Substitutions in a minibinder for an LPS-assembly lipoprotein

The target is an LPS-assembly lipoprotein from Alphaproteobacteria.

Target sequence: MDRRTLIAATLSGCALILSGCGFQPLYGGGPSGVRLDGISLEQLGDERIDYLLRDELRDSFSRSGGRYRLVLEPAEVRRTGSGIGADGIATRYDLLLTVSFRIFETGNPDPVFDGSASGAGTYNIPLQPYAAITSQREGEELAARSAANRITLQVARFLRTAEGR

Starting binder sequence: PSQEELERIAEMVMRRNEELGIPPEKYDNLTIYVLKEDGYKYTLFVIPLSDGSTDYILAITDLETGEQKPYKFTLPAPQ

The two are predicted to dock like this:
């Protein structure tokens, strides 16, 4: 079993907690492999978490411009302790990735859409350095994938509405 | 051991690594110090949290027996 299997198991609990307006799969499956024609992606953040988010979004968006441009603000990460740790051996952490984004239409300096999305991850700190780093990395990847899926759904909805007019 | 004693040990681990020129392992929001001295191995995990507090997880391994004892404490945000 590799880390992808562990990531999927970890996300199961977070997905159940976050479900409220539509289920996402245990791993970051976007809307049925939809490519979003006519919209390009621009990322303003330059931290590792911003690049993880971009990597999750990259295959859904055009490389060249078009009618629209999606601009992602720098992502924010909130880390909190969630494990009670009754015996003090394992400590569990929750990670919430939040990103604001805007859509611009070519030739219009004002945004035509404002949105935000959040993705959650969770991880433990085991008592071995390599395992601790791997666990945190997997939690971050899960959060980024979850946020990317929510962004993709909102953008797809925007494009459907805008182009049906 | 008391939290005050654990804090002193954590400070010692960080200070000794600096004195010995041993850089910690750093990953976003996780810093790891390792010190081997006097028959013990100290592994200290430092985890800053978004509320400004910091979690410290300290594993102390007796190198003669292999027995490891974990400890955890949290320090509030400075000021």
């Amino acid at each position: 079993m590799d880390r992808r299997t562990l990531i999927a198991a970890t996300l199961s609990g977070c997905a159940l907690i976050l479900s409220g307006c539509g289920f996402q799969p245990l791993y970051g499956g976007g809307p049925s492999g939809v490519r979003l024609d006519g919209i390009s992606l621009e990322q303003l953040g330059d931290e590792r978490i911003d690049y993880l988010l971009r990597d999750e979004l990259r295959d859904s968006f055009s490389r060249s411009g078009g009618r629209y441009r999606l601009v992602l603000e720098p992502a924010e990460v909130r880390r909190t302790g969630s494990g009670i740790g009754a015996d003090g051996i394992a400590t569990r952490y929750d990670l919430l990735l939040t990103v604001s984004f805007r859509i611009f239409e070519t030739g219009n300096p004002d945004p035509v859409f404002d949105g935000s999305a959040s993705g959650a991850g969770t991880y433990n700190i085991p008592l071995q350095p390599y395992a601790a780093i791997t666990s945190q990395r997997e939690g971050e990847e899960l959060a980024a994938r979850s946020a990317a899926n929510r962004i993709t759904l909102q953008v797809a909805r925007f494009l459907r509405t805008a182009e049906g007019r | 051991p008391s939290q005050e004693e654990l804090e002193r040990i954590a400070e010692m681990v960080m200070r000794r690594n600096e004195e010995l020129g041993i850089p910690p392992e750093k990953y976003d929001n996780l810093t790891i110090y390792v010190l081997k001295e006097d028959g013990y191995k100290y592994t200290l995990f430092v985890i800053p949290l978004s509320d400004g507090s910091t979690d410290y997880i300290l594993a102390i391994t007796d190198l003669e027996t292999g027995e490891q004892k974990p400890y955890k404490f949290t320090l509030p945000a400075p000021q």

All structures here, and all verdicts on binding, are computed rather than measured.

Q: What is the predicted effect of the binder substitution L49→Q on binding?

A: Negative, and strongly so. L49, on the binder's third strand, rests against target Y93. With glutamine there, the binder has no reliably predicted position on the target. A polar amide is probably a poor replacement for a hydrocarbon beside that aromatic ring. The starting design remains the incumbent, meaning the best design so far.

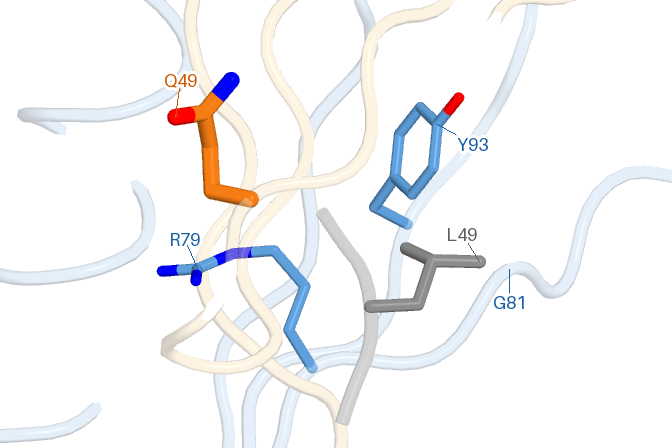
L49→Q is overlaid on the earlier pose, with the old side chain in gray, the new one in orange, and target R79, G81 and Y93 in blue. The close-ups each come from a single predicted structure, whose polar contacts are dashed; a bond that most other predictions lack is treated as absent in the text.

Q: Is the D55→M variant predicted to be a stronger or weaker binder than the incumbent?

A: Much weaker. D55, on the binder's fourth strand, touches target Y93 and forms a hydrogen bond with it. Methionine has no side-chain oxygen to accept that bond, which may be why the variant finds no convincing binding arrangement. Aspartate stays.

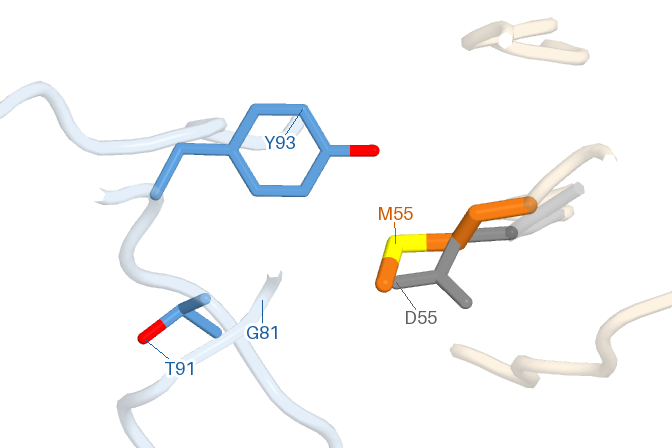
D55→M is shown with target G81, T91 and Y93.

Q: Could you check whether L30→V together with T43→N gives the target a stronger predicted partner than the incumbent?

A: No, a far weaker one. On the binder's second strand, L30 lies against target I125, A132 and I133, while T43 on its third strand meets target P129. Valine shortens the first side chain, and asparagine makes the second more polar. Either could loosen the fit to this nonpolar patch, but the variant's placement is uncertain and the two effects cannot be separated. Neither substitution is kept.

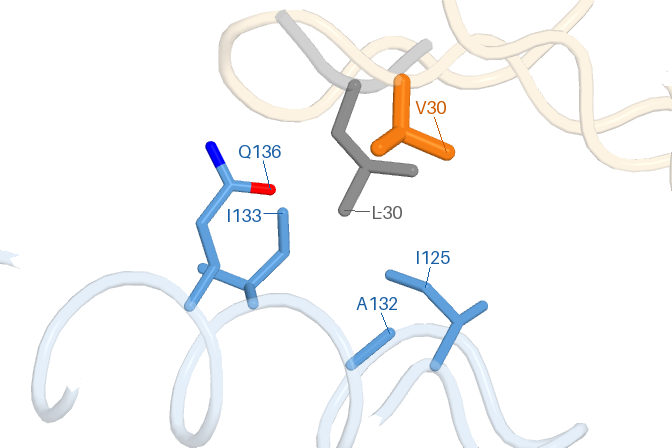
L30→V is shown with target I125, A132, I133 and Q136.

Q: Give me a call on S50→A: keep, cut, or indifferent?

A: Cut; predicted binding worsens. S50 sits in a binder loop against target R78. It makes two kinds of hydrogen bond to the backbone of target R79, one through its own backbone and one through its hydroxyl. Alanine preserves the packing and the backbone pairing but lacks the hydroxyl. That loss seems to outweigh a new contact between binder L49 and target R79.

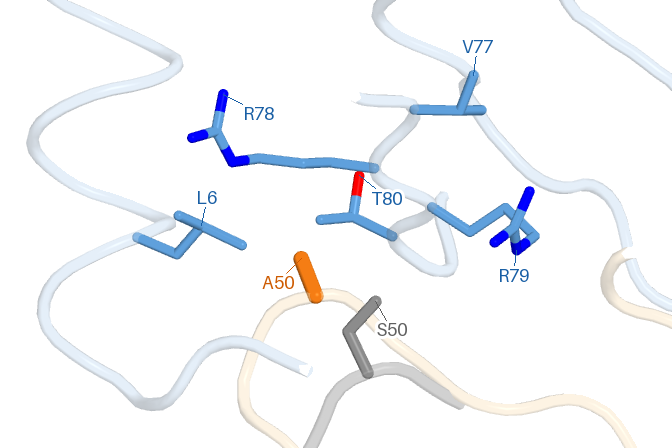
S50→A is shown with target V77, R78, R79 and T80.

Q: How does L49→A alter the way the binder recognises the target?

A: Predicted recognition worsens sharply. Alanine removes most of the side chain that reaches target Y93, and no dependable complex emerges. Taken with the glutamine variant, this suggests that the position needs bulk as well as nonpolar character. The incumbent keeps its leucine.

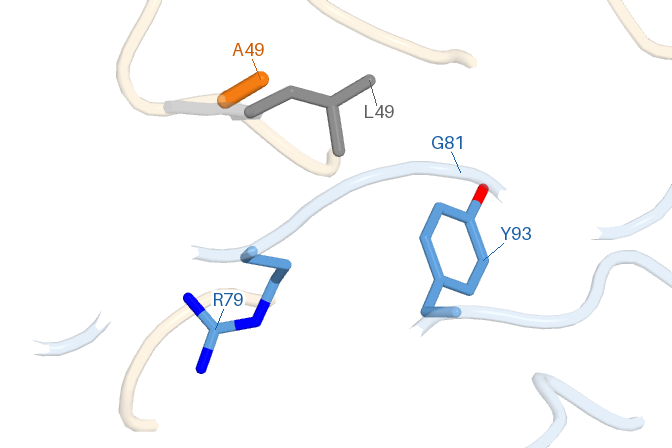
L49→A is overlaid on the earlier pose, with target R79, G81 and Y93.

Q: What effect is Q68→E expected to have on binding?

A: Negative, by a wide margin. Q68, on the binder's fifth strand, leans on target L127. Glutamate has nearly the same shape, yet the variant cannot be placed with confidence. A negative charge may be unwelcome here, though a contact with leucine hardly explains so large a drop. The incumbent stands.

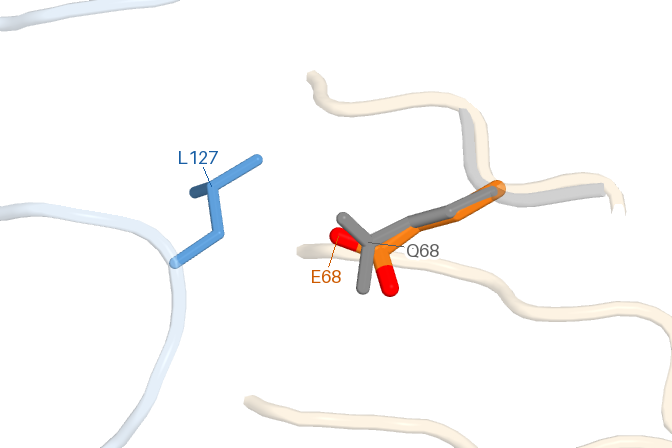
Q68→E is overlaid on the earlier pose, with target L127.

Q: Is the variant with I47→W and K72→F modelled as a stronger or weaker binder than the incumbent?

A: Far weaker. I47, on the binder's third strand, fits against target Y93 and I125, and K72, on its fifth, touches target T91. With both aromatic replacements, the way the proteins meet is left unresolved. Tryptophan may crowd the space that isoleucine fills, or phenylalanine may suit the threonine poorly. Neither can be blamed alone, and both are dropped.

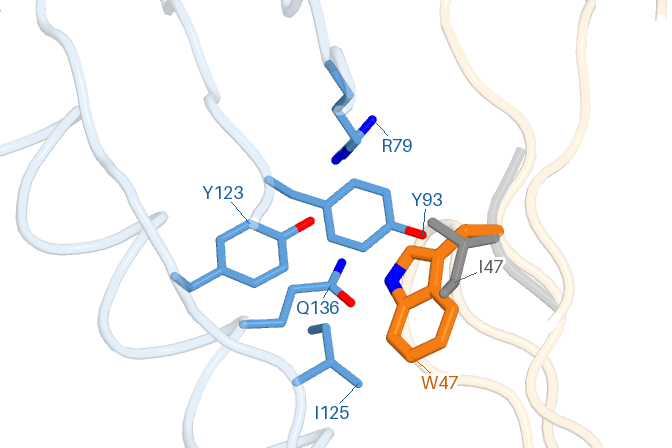
I47→W is shown with target R79, Y93, Y123, I125 and Q136.

Q: Would you check whether Q68→Y is predicted to give the target a stronger partner than the incumbent?

A: No, a much weaker one. Tyrosine might seem a natural neighbour for target L127, which the binder's glutamine already touches, but the variant yields no trustworthy pose. Perhaps the rigid ring cannot fit where a slender chain does. Glutamine stays.

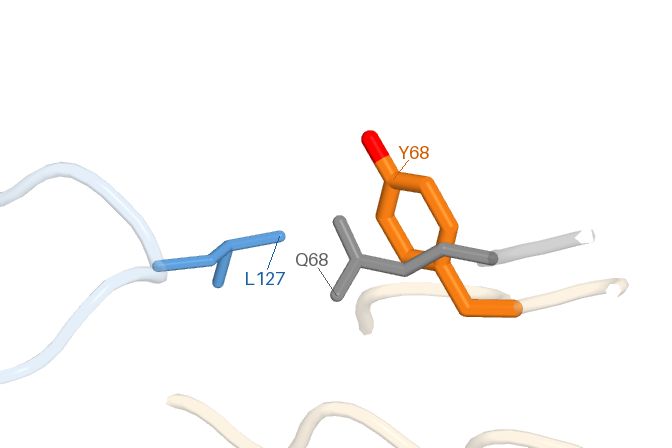
Q68→Y is shown with target L127.

Q: What is your call on Y27→D: keep, cut, or indifferent?

A: Keep; predicted binding improves. Y27, on the binder's first strand, hydrogen-bonds to target R48 and E140 and lies against target R48, I133, Q136 and R137. Aspartate forms salt bridges with both arginines, still touches I133, and hydrogen-bonds to Q136 through both backbone and side chain. Next door, binder D28 gains a salt bridge with target R79. Matching charges to this arginine-rich surface plausibly more than repays the loss of the ring. This variant becomes the incumbent.

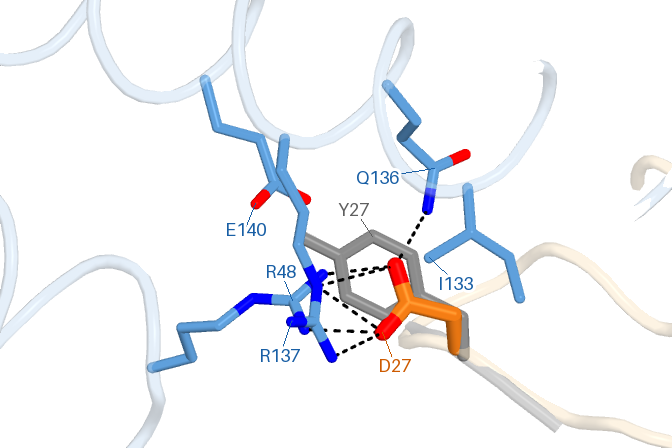
Y27→D is shown with target R48, I133, Q136, R137 and E140.

Q: How does L49→M change the binder's recognition of the target?

A: Modelled recognition worsens. Methionine retains leucine's contact with target Y93 and also reaches target T80, but elsewhere binder D27 loses a hydrogen bond to target Q136. A long nonpolar chain appears able to hold the complex together here, while the branched, less flexible leucine may seat it better. L49 is retained.

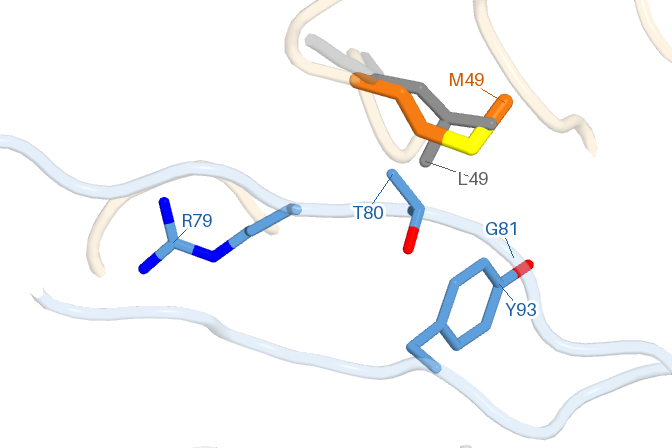
L49→M is shown with target R79, T80, G81 and Y93.

Q: What is the computed effect of L30→Y on binding?

A: Negative, and heavily so. In the incumbent, binder L30 nestles against A132, I133 and Q136 on a target helix. With tyrosine, no clear docking arrangement appears. The larger ring probably lacks room against the helix, and the substitution is set aside.

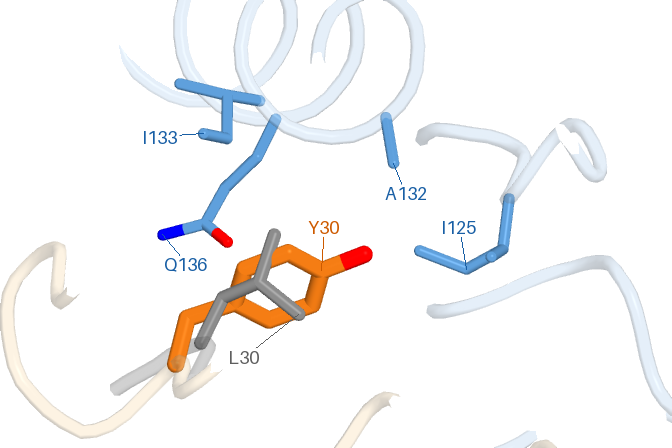
L30→Y is shown with target I125, A132, I133 and Q136.

Q: Should we expect the D55→S variant to bind more strongly or more weakly than the incumbent?

A: Much more weakly. Binder D55 supplies a hydrogen bond to target Y93, and with serine the complex is no longer reliably modelled. Serine can form hydrogen bonds, but it is shorter and uncharged. Since methionine also fares badly, the site seems to need the reach and chemistry of the carboxylate together. D55 remains.

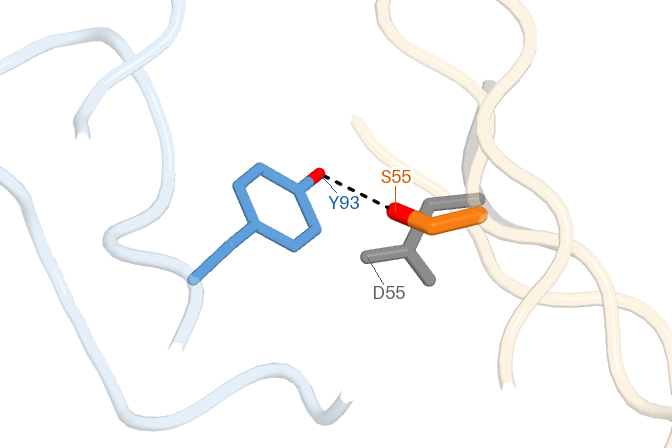
D55→S is shown with target Y93.

Q: Can you check whether I32→M offers the target a stronger partner than the incumbent, as predicted?

A: No, a far weaker one. I32, on the binder's second strand, covers target P129 and I133, whereas the methionine variant has no well-defined placement. Both residues are nonpolar, so shape is the likelier cause: isoleucine branches close to the backbone, which suits a strand and makes a compact packing surface. The incumbent is unchanged.

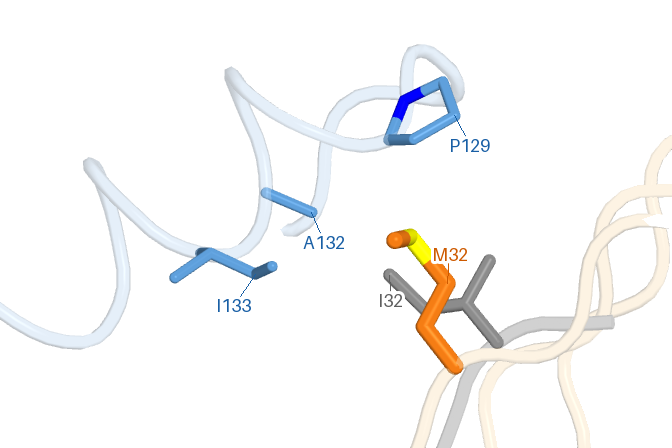
I32→M is shown with target P129, A132 and I133.

Q: Your call on E25→L: keep, cut, or indifferent?

A: Keep; computed binding improves. E25, on the binder's first strand, touches target I133 in the starting design but has no consistent partner in the incumbent. Leucine settles against target Y130, probably extending the nonpolar contact along the target helix. The new incumbent carries both L25 and D27.

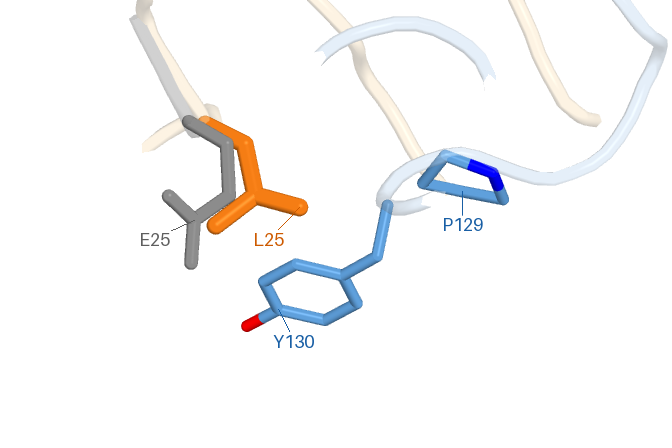
E25→L is shown with target P129 and Y130.

Q: How do D27→F and Q68→R together alter recognition of the target?

A: Predicted recognition improves. Binder F27 gives up aspartate's salt bridges and hydrogen bonds and instead lies against target R48, I133, Q136 and R137, much as the original tyrosine does. Binder R68 keeps glutamine's contact with target L127, perhaps through its flexible hydrocarbon stem. Elsewhere, binder D28 gains a salt bridge with target R48, binder N29 a hydrogen bond to target Q136, and binder L49 a contact with target T80.

One reading is that the ring restores packing while its neighbours take over some of the polar work. Because the substitutions arrive together, however, neither earns the credit alone. Both are carried forward.

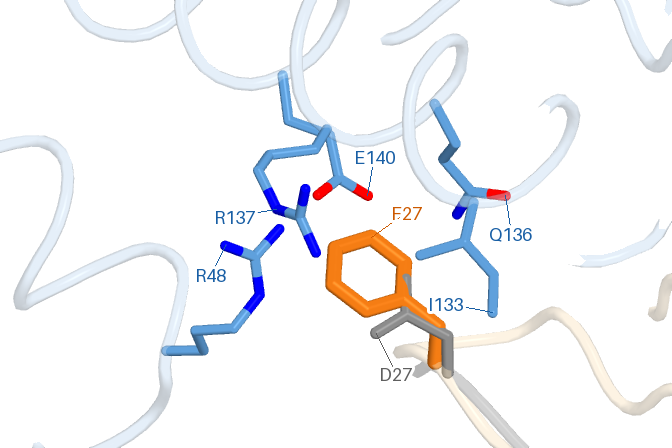
D27→F is shown with target R48, I133, Q136, R137 and E140.

This last variant is the best overall and is predicted to bind far better than the starting design, from which it differs by E25→L, Y27→F and Q68→R.

Final binder sequence: PSQEELERIAEMVMRRNEELGIPPLKFDNLTIYVLKEDGYKYTLFVIPLSDGSTDYILAITDLETGERKPYKFTLPAPQ

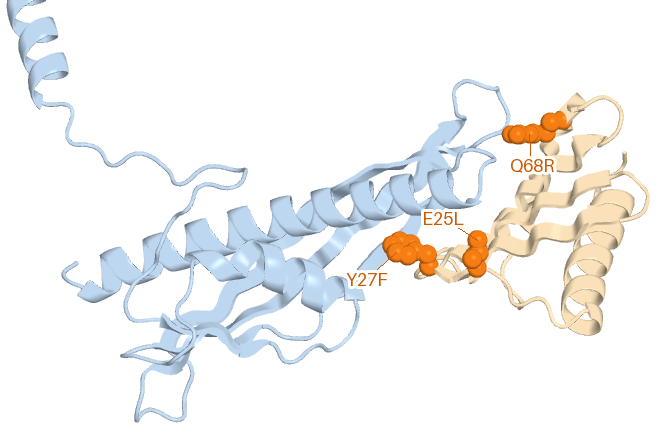
The whole final complex shows the target in pale blue and the binder in pale orange, with binder L25, F27 and R68 as orange spheres.

What, then, does this target want from a binder? The predictions favor a closely fitted nonpolar face over the target's stretch from I125 to I133. Binder L30, I32 and F45 lie at its centre, supported by T43, I57, A59 and P70, with L25 extending it to target Y130. Around target Y93, they favor the branched hydrocarbons of binder I47 and L49, along with a hydrogen-bonding aspartate at position 55.

On the polar side, they favor serine at binder position 50, whose hydroxyl bonds to the backbone of target R79, and an acidic residue within reach of the target's arginines, a role D28 fills in the final design. Binder position 27 can offer either charge or packing: aspartate outperforms tyrosine, and phenylalanine does better still when accompanied by R68.

The predictions argue against shrinking binder L49, making it polar or exchanging it for methionine. They also disfavor methionine or serine at binder position 55, alanine at 50, tyrosine at 30, methionine at 32, and glutamate or tyrosine at 68. L30→V with T43→N, and I47→W with K72→F, are disfavored as pairs. Every substitution tried in the central packing comes with a loss of predicted binding, while every improved variant includes a change on the binder's first strand.